Biochemist: The target is a nucleotidyltransferase domain-containing protein from Chromatiales.

Target sequence: MKANRCAPPDLAALAAAVRPLAGRYAWRLVVLFGSVARDGRGRDLDLAVLPRVEPDLLEQGRWWSDLDALVPGIALDLLVLGPATSPLTRFEVMREGRCLFEDTVGLFDREQDRAFFLYADTQWIRDRMRELGHGRGQD

Starting minibinder: MNFDFFEEFFKFFMEKIYERLKDSSSEKDRKHVYKYVRNKYRRYYRRYPDDFKRGFLDMFEEFLL

This is the structural model for those sequences.
């Protein structure tokens, strides 16, 4: 029977359940982020996956379905990290994220460092563009 | 954003995805894709409308082009 309050899953249990899927699908990194990672609760469970190979939509659907089955009491949002992921989005995942799986010791730490560096570097460019009136300004 | 416009665009988008997938995927797989995309479309659009538009269009272009 569903609990009246949507408590987040035990993180250790979730990490253990994710590990076979990570092996099956060749995921390099799985990160819990968003309000559950930050606050220990939320309406949605946000998972970011860094795959070894970019998935097509069918693969993404299968990944989502298998992960959703692990957490039947909460809505799952799956974010697949890739070259098109914006620096802001990547920074938000890594800033407050909790590593559930990494295929190589230290990968999460290195991805955090890269996300912070990339975001800081591009923030200077964004600030410069705003000063010059570029972007979605009023023209 | 008008919710009716959001649902109409989503419906059109899913029709194009299904047309593309129907010969190369099972009905079960297509149902998984539907639930995945609807969940992401509704949640991300509501939370990050500008970022969603870009990310969604990239997914659309990658899949349909």
């Amino acid at each position: 029977m569903k609990a009246n309050r949507c408590a987040p899953p035990d993180l250790a249990a979730l990490a253990a359940a994710v590990r076979p899927l990570a092996g099956r699908y060749a995921w390099r990194l799985v990160v819990l982020f968003g309000s559950v990672a930050r606050d220990g609760r939320g309406r949605d469970l946000d998972l970011a996956v860094l795959p070894r190979v970019e998935p097509d939509l069918l693969e993404q659907g299968r990944w989502w379905s298998d992960l959703d089955a692990l957490v039947p009491g909460i809505a799952l949002d799956l974010l697949v990290l890739g070259p098109a992921t914006s620096p802001l989005t990547r920074f938000e995942v890594m800033r407050e994220g909790r590593c559930l799986f990494e295929d190589t010791v230290g990968l999460f730490d290195r991805e955090q460092d890269r996300a912070f560096f990339l975001y800081a570097d591009t923030q200077w460019i964004r600030d410069r563009m705003r000063e010059l009136g570029h972007g979605r300004g009023q023209d | 954003m008008n919710f009716d416009f959001f649902e109409e665009f989503f419906k059109f988008f899913m029709e194009k995805i299904y047309e593309r997938l129907k010969d190369s995927s099972s009905e079960k797989d297509r149902k998984h894709v539907y639930k995945y995309v609807r969940n992401k479309y509704r949640r991300y659009y509501r939370r990050y409308p500008d970022d969603f538009k870009r990310g969604f269009l990239d997914m659309f272009e990658e899949f349909l082009l």

Structural biologist: All structures and binding effects here are computational predictions, not experimental measurements.

Biochemist: The first candidate changes the binder's Val33→Thr, in helix 2. What does the valine touch?

Structural biologist: The target's Leu57 and Leu58. The change is predicted to impair binding, and no reliable pose emerges. Threonine is similar in size, so its hydroxyl probably suits those oily leucines poorly.

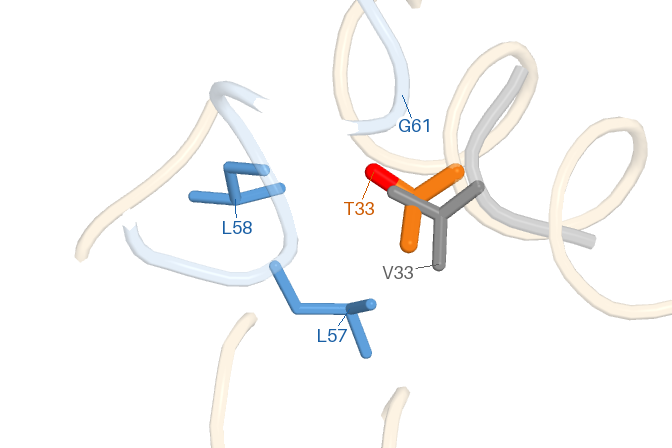
Val33→Thr near target Leu57, Leu58 and Gly61, with the old side chain gray, the new orange and target residues blue. The close-ups each come from a single predicted structure, whose polar contacts are dashed; a bond that most other predictions lack is treated as absent in the text.

Biochemist: What about Tyr36→Met with Asn39→Val, both in helix 2?

Structural biologist: The tyrosine contacts target Leu57, Gln60, Gly61, Trp64 and Leu78, hydrogen-bonding to Gln60; the asparagine bonds to target Leu76's backbone. The pair is predicted to be helpful and becomes the current lead. The binder shifts: methionine lies against target Gln60, Gly61 and Trp64, valine meets Ala75 and Asp77, and binder Arg46 gains a salt bridge to target Asp44. Better nonpolar fit may outweigh the lost hydrogen bonds.

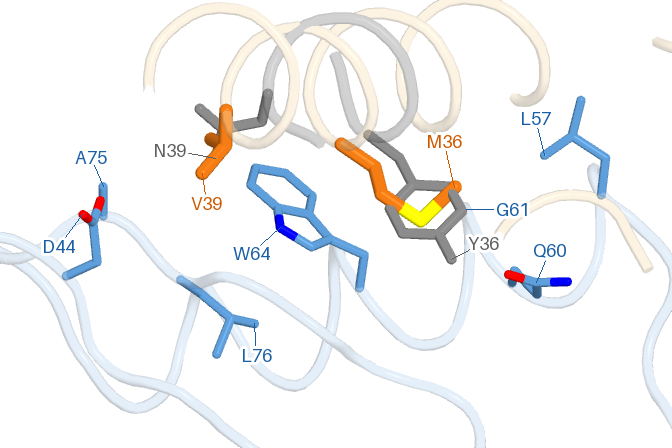
Tyr36→Met and Asn39→Val with target Gln60, Gly61, Trp64, Ala75 and Leu76.

Biochemist: And Lys35→Tyr, on the same helix?

Structural biologist: The lysine rests against target Trp64. Replacing it is predicted to be very harmful, leaving no dependable pose. A rigid ring may not fit where a flexible chain does.

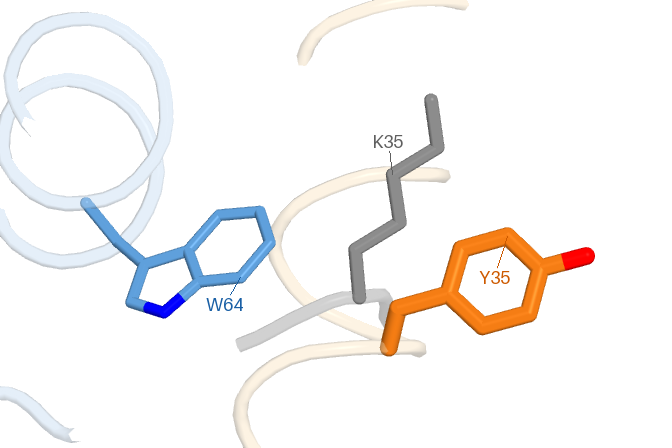
Lys35→Tyr beside target Trp64.

Biochemist: Suppose Lys35→His comes with Ser24→Pro in the loop?

Structural biologist: Besides the lysine's contact, the serine grazes target Leu58. This candidate is predicted to impair binding severely and cannot be placed with confidence. Another ring at 35 is suspect, but proline could also distort the loop.

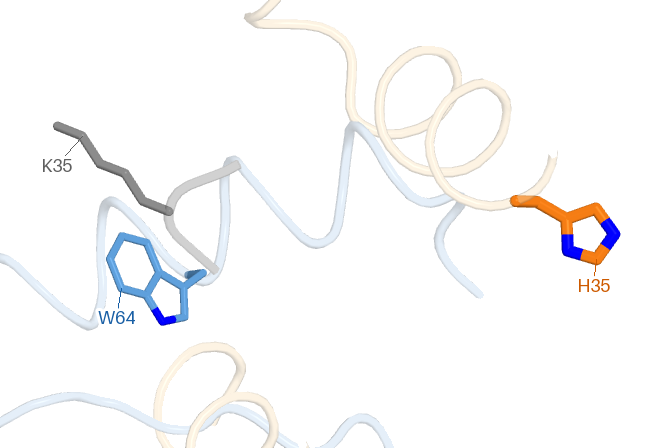
Lys35→His beside target Trp64, overlaid on the earlier design's pose.

Biochemist: How does Val33→Ile fare with Glu62→Ile?

Structural biologist: Val33 sits on the target's leucine pair, while Glu62, in helix 3, brushes target Leu79 and Ala84. Together the changes are predicted to be harmful, and the pose is uncertain. Space at 33 may be tight, though either change could be responsible.

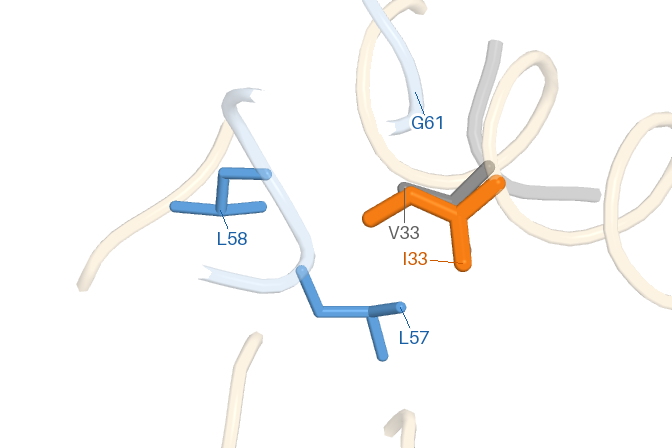
Val33→Ile near target Leu57, Leu58 and Gly61.

Biochemist: What if Glu62→Arg accompanies Val39→Lys?

Structural biologist: That glutamate is peripheral, but the valine lies against target Ala75 and Asp77. The combination is predicted to impair binding badly, with no convincing pose. Added positive charge evidently isn't enough, even near the target's aspartates; losing the valine's compact fit may matter more.

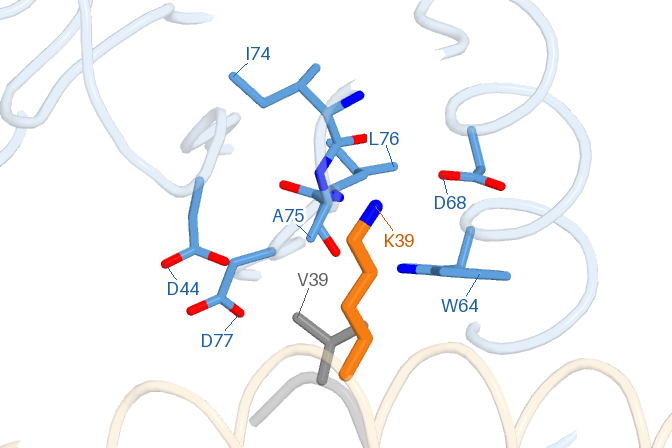
Val39→Lys near target Asp44, Ala75 and Asp77, overlaid on the earlier design's pose.

Biochemist: Next come Leu21→Ile in helix 1 and Arg43→Lys in helix 2.

Structural biologist: The leucine touches target Leu58; the arginine forms salt bridges with target Asp44, Asp46 and Asp77. These changes are predicted to improve binding, and the current lead takes both. Isoleucine reaches target Leu57 as well as Leu58, although binder Val33 loses Leu57. Lysine keeps the Asp46 and Asp77 bridges and nestles against Asp77. Either may fit more snugly.

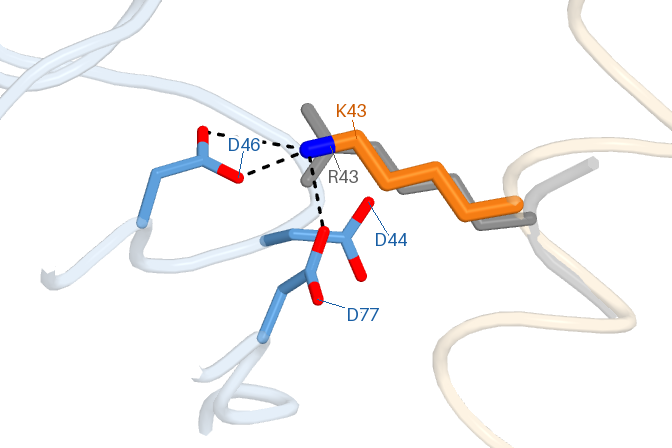
Arg43→Lys among target Asp44, Asp46 and Asp77.

Biochemist: What do Ile17→Val and Ser24→Ile do?

Structural biologist: Ile17, in helix 1, only skims target Leu57, and Ser24 has no lasting contact. The pair is predicted to be strongly harmful. Yet Val17 still skims Leu57, Ile24 meets target Leu58, and binder Val33 regains Leu57, so the contacts don't explain it.

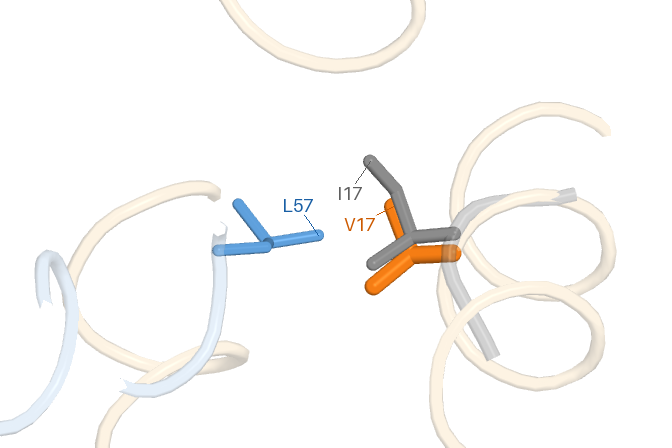
Ile17→Val near target Leu57.

Biochemist: And Val39→Trp with Arg46→Leu?

Structural biologist: The valine touches target Asp77. Binder Arg46, in helix 2, bridges to target Asp44 while close to the like-charged target Arg43. This candidate is predicted to impair binding greatly, and no trustworthy pose remains. Tryptophan may crowd the site, and leucine cannot form the salt bridge.

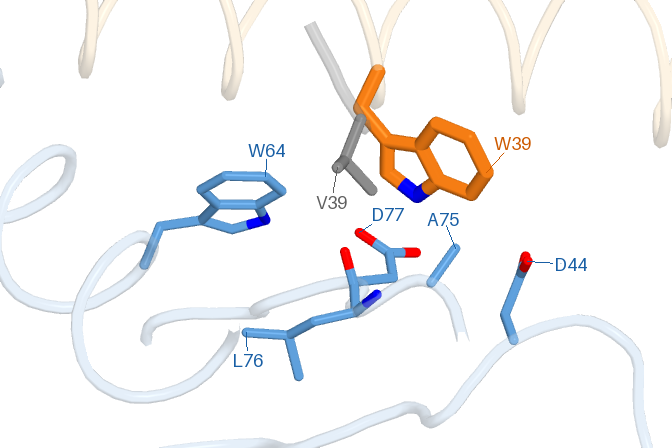
Val39→Trp near target Asp44, Trp64, Ala75 and Asp77.

Biochemist: Asp29→Glu and Arg46→Lys both preserve charge. What happens?

Structural biologist: The originals, both in helix 2, pair with target Arg62 and Asp44 respectively. The swaps are predicted to be harmful. Glutamate only brushes target Leu58 and Arg62, and lysine finds no stable partner. These bridges apparently depend on reach and geometry as well as charge.

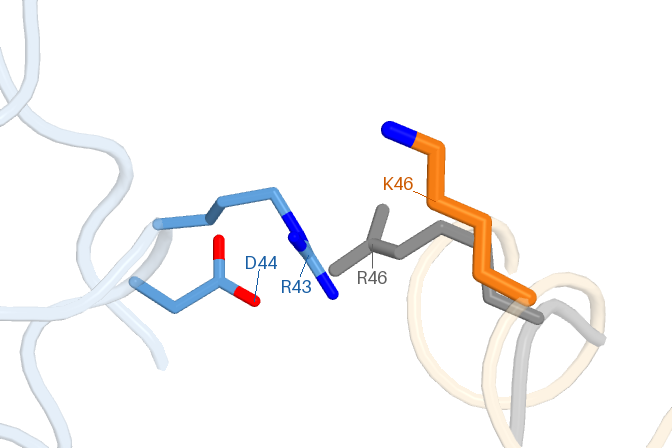
Arg46→Lys near target Arg43 and Asp44.

Biochemist: What about His32→Asn alone?

Structural biologist: This helix 2 histidine sits against target Gly61 and Ser65, hydrogen-bonding to the serine. The change is predicted to improve binding and joins the current lead. Asparagine keeps the same contacts, so they offer no explanation; perhaps a smaller side chain settles more easily against the target helix.

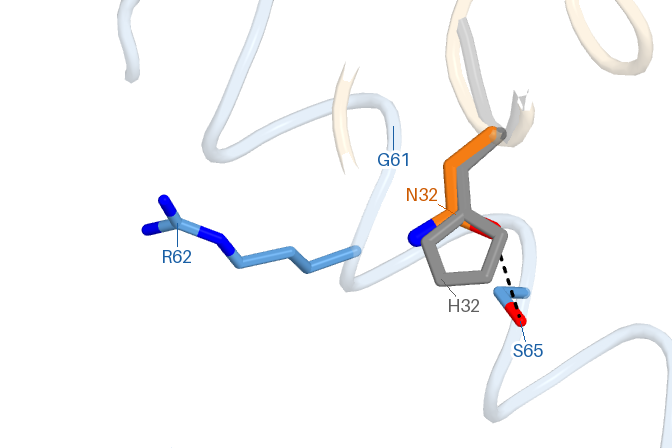
His32→Asn with target Gly61, Arg62 and Ser65.

Biochemist: Now Val33→Glu together with Lys35→Phe?

Structural biologist: The valine contacts target Leu58, the lysine target Trp64. Changing both is predicted to be highly harmful, with no credible pose. A charge beside leucines and another ring at 35 are both plausible causes.

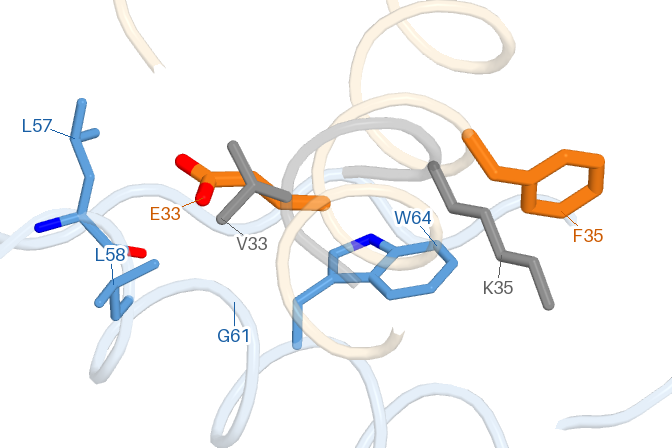
Val33→Glu and Lys35→Phe near target Leu57, Leu58 and Trp64, overlaid on the earlier design's pose.

Biochemist: How about Lys43→Ala with Phe63→Leu?

Structural biologist: The lysine bridges to target Asp46 and Asp77; the phenylalanine, in helix 3, leans on target Leu57. The pair is predicted to be harmless but no gain, so the current lead stands. Both new residues make only glancing contact. Binder Ile17 now meets target Leu57, and binder Glu62 meets target Leu79, possibly compensating, though Glu62 also nears the like-charged target Asp77.

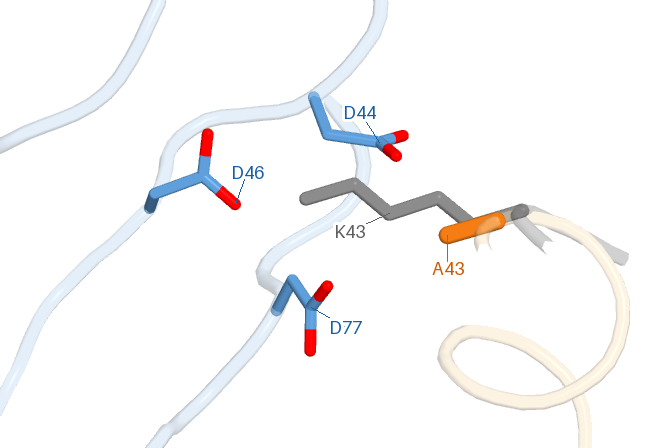
Lys43→Ala near target Asp44, Asp46 and Asp77.

Biochemist: And Asp29→Pro with Asn32→Gln?

Structural biologist: The aspartate pairs with target Arg62, and the asparagine hydrogen-bonds to target Ser65. These changes are predicted to impair binding sharply, leaving the pose unresolved. Proline removes the bridge and may disturb helix 2, while glutamine may be too long.

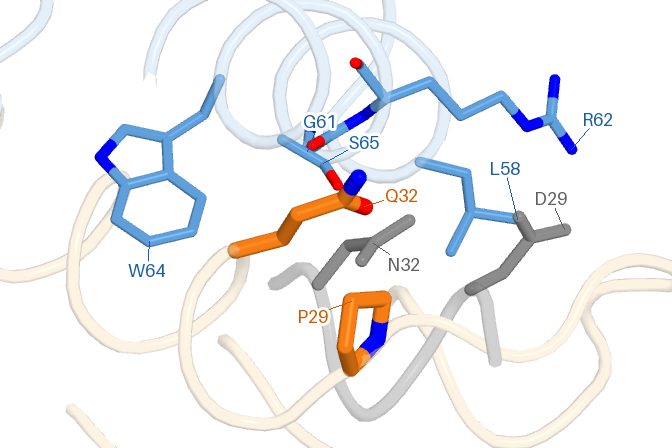
Asp29→Pro and Asn32→Gln near target Gly61, Arg62 and Ser65, overlaid on the earlier design's pose.

Biochemist: What does Lys35→Arg do?

Structural biologist: The lysine still lies along target Trp64. Arginine is predicted to be harmless, with about the same result, and isn't carried forward. It keeps Trp64 and adds a bridge to target Asp68, while binder Val39 loses target Asp77. Unlike the rings, it retains a flexible, positive chain, which probably explains the tolerance.

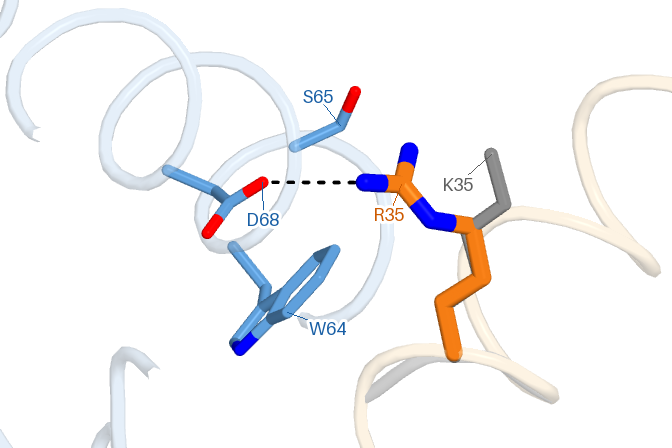
Lys35→Arg with target Trp64, Ser65 and Asp68.

Biochemist: What about Ser24→Val with Lys53→Pro, in helix 3?

Structural biologist: Neither original residue consistently touches the target. The pair is predicted to be helpful, and both enter the current lead. Valine just grazes target Leu58 and proline makes no steady contact, so any benefit may come through the binder's own shape.

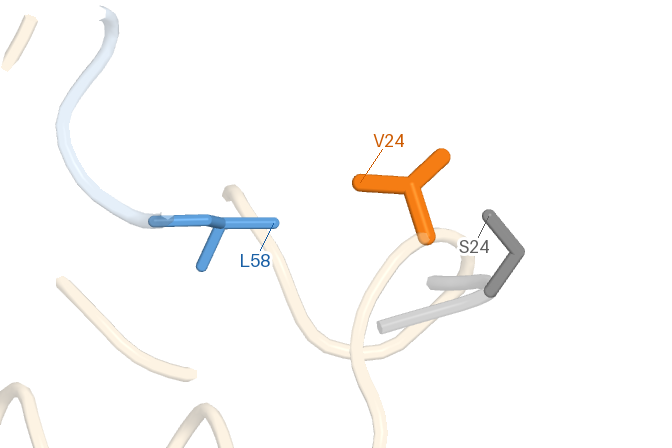
Ser24→Val near target Leu58.

Biochemist: And Asp4→Ala with Ile21→Tyr, both in helix 1?

Structural biologist: The aspartate has no regular target contact; the isoleucine rests on target Leu58. This candidate is predicted to impair binding. Alanine finds no partner, tyrosine covers target Leu57 and Leu58, and binder Lys43 stops pressing against target Asp77. The larger ring may nudge the binder, though Ala4 could contribute.

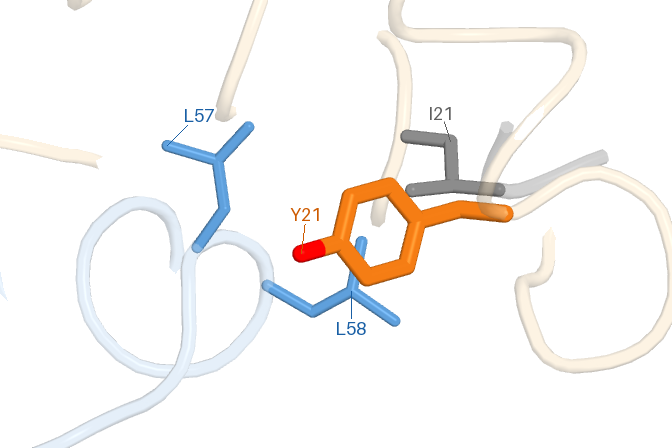
Ile21→Tyr near target Leu57 and Leu58.

Biochemist: Which design comes out best overall?

Structural biologist: The one carrying Leu21→Ile, Ser24→Val, His32→Asn, Tyr36→Met, Asn39→Val, Arg43→Lys and Lys53→Pro. It is predicted to improve binding greatly over the start, with a confidently modelled interface.

Final sequence: MNFDFFEEFFKFFMEKIYERIKDVSSEKDRKNVYKMVRVKYRKYYRRYPDDFPRGFLDMFEEFLL

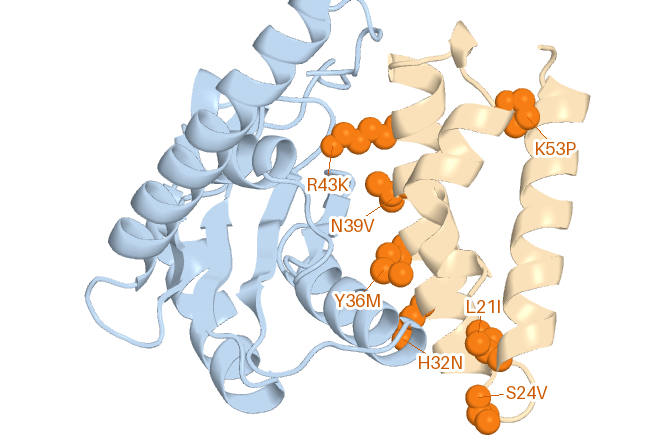
The final complex, with the target pale blue, the binder pale orange and side chains that differ from the start as orange spheres.

Biochemist: So what does this target want from a binder?

Structural biologist: The predictions favor nonpolar cover for target Leu57 and Leu58, supplied by binder Ile21, Val33 and Phe63. Along helix 2, they favor small, polar Asn32 bonding to target Ser65, a flexible positive chain at 35 and Met36 against target Trp64, and compact Val39 by target Ala75 and Asp77.

Salt bridges flank that core: binder Asp29 to target Arg62, binder Arg46 to target Asp44, and binder Lys40 and Lys43 to target Asp77. Lys40 also bonds to target Leu78's backbone, and Lys43 reaches target Asp46, though it seems dispensable in at least one combination.

The predictions argue against polarity at binder position 33 and rings at 35. Less certainly, since those changes come in pairs, they disfavor long or bulky residues at 39 and even charge-preserving swaps at 29 and 46.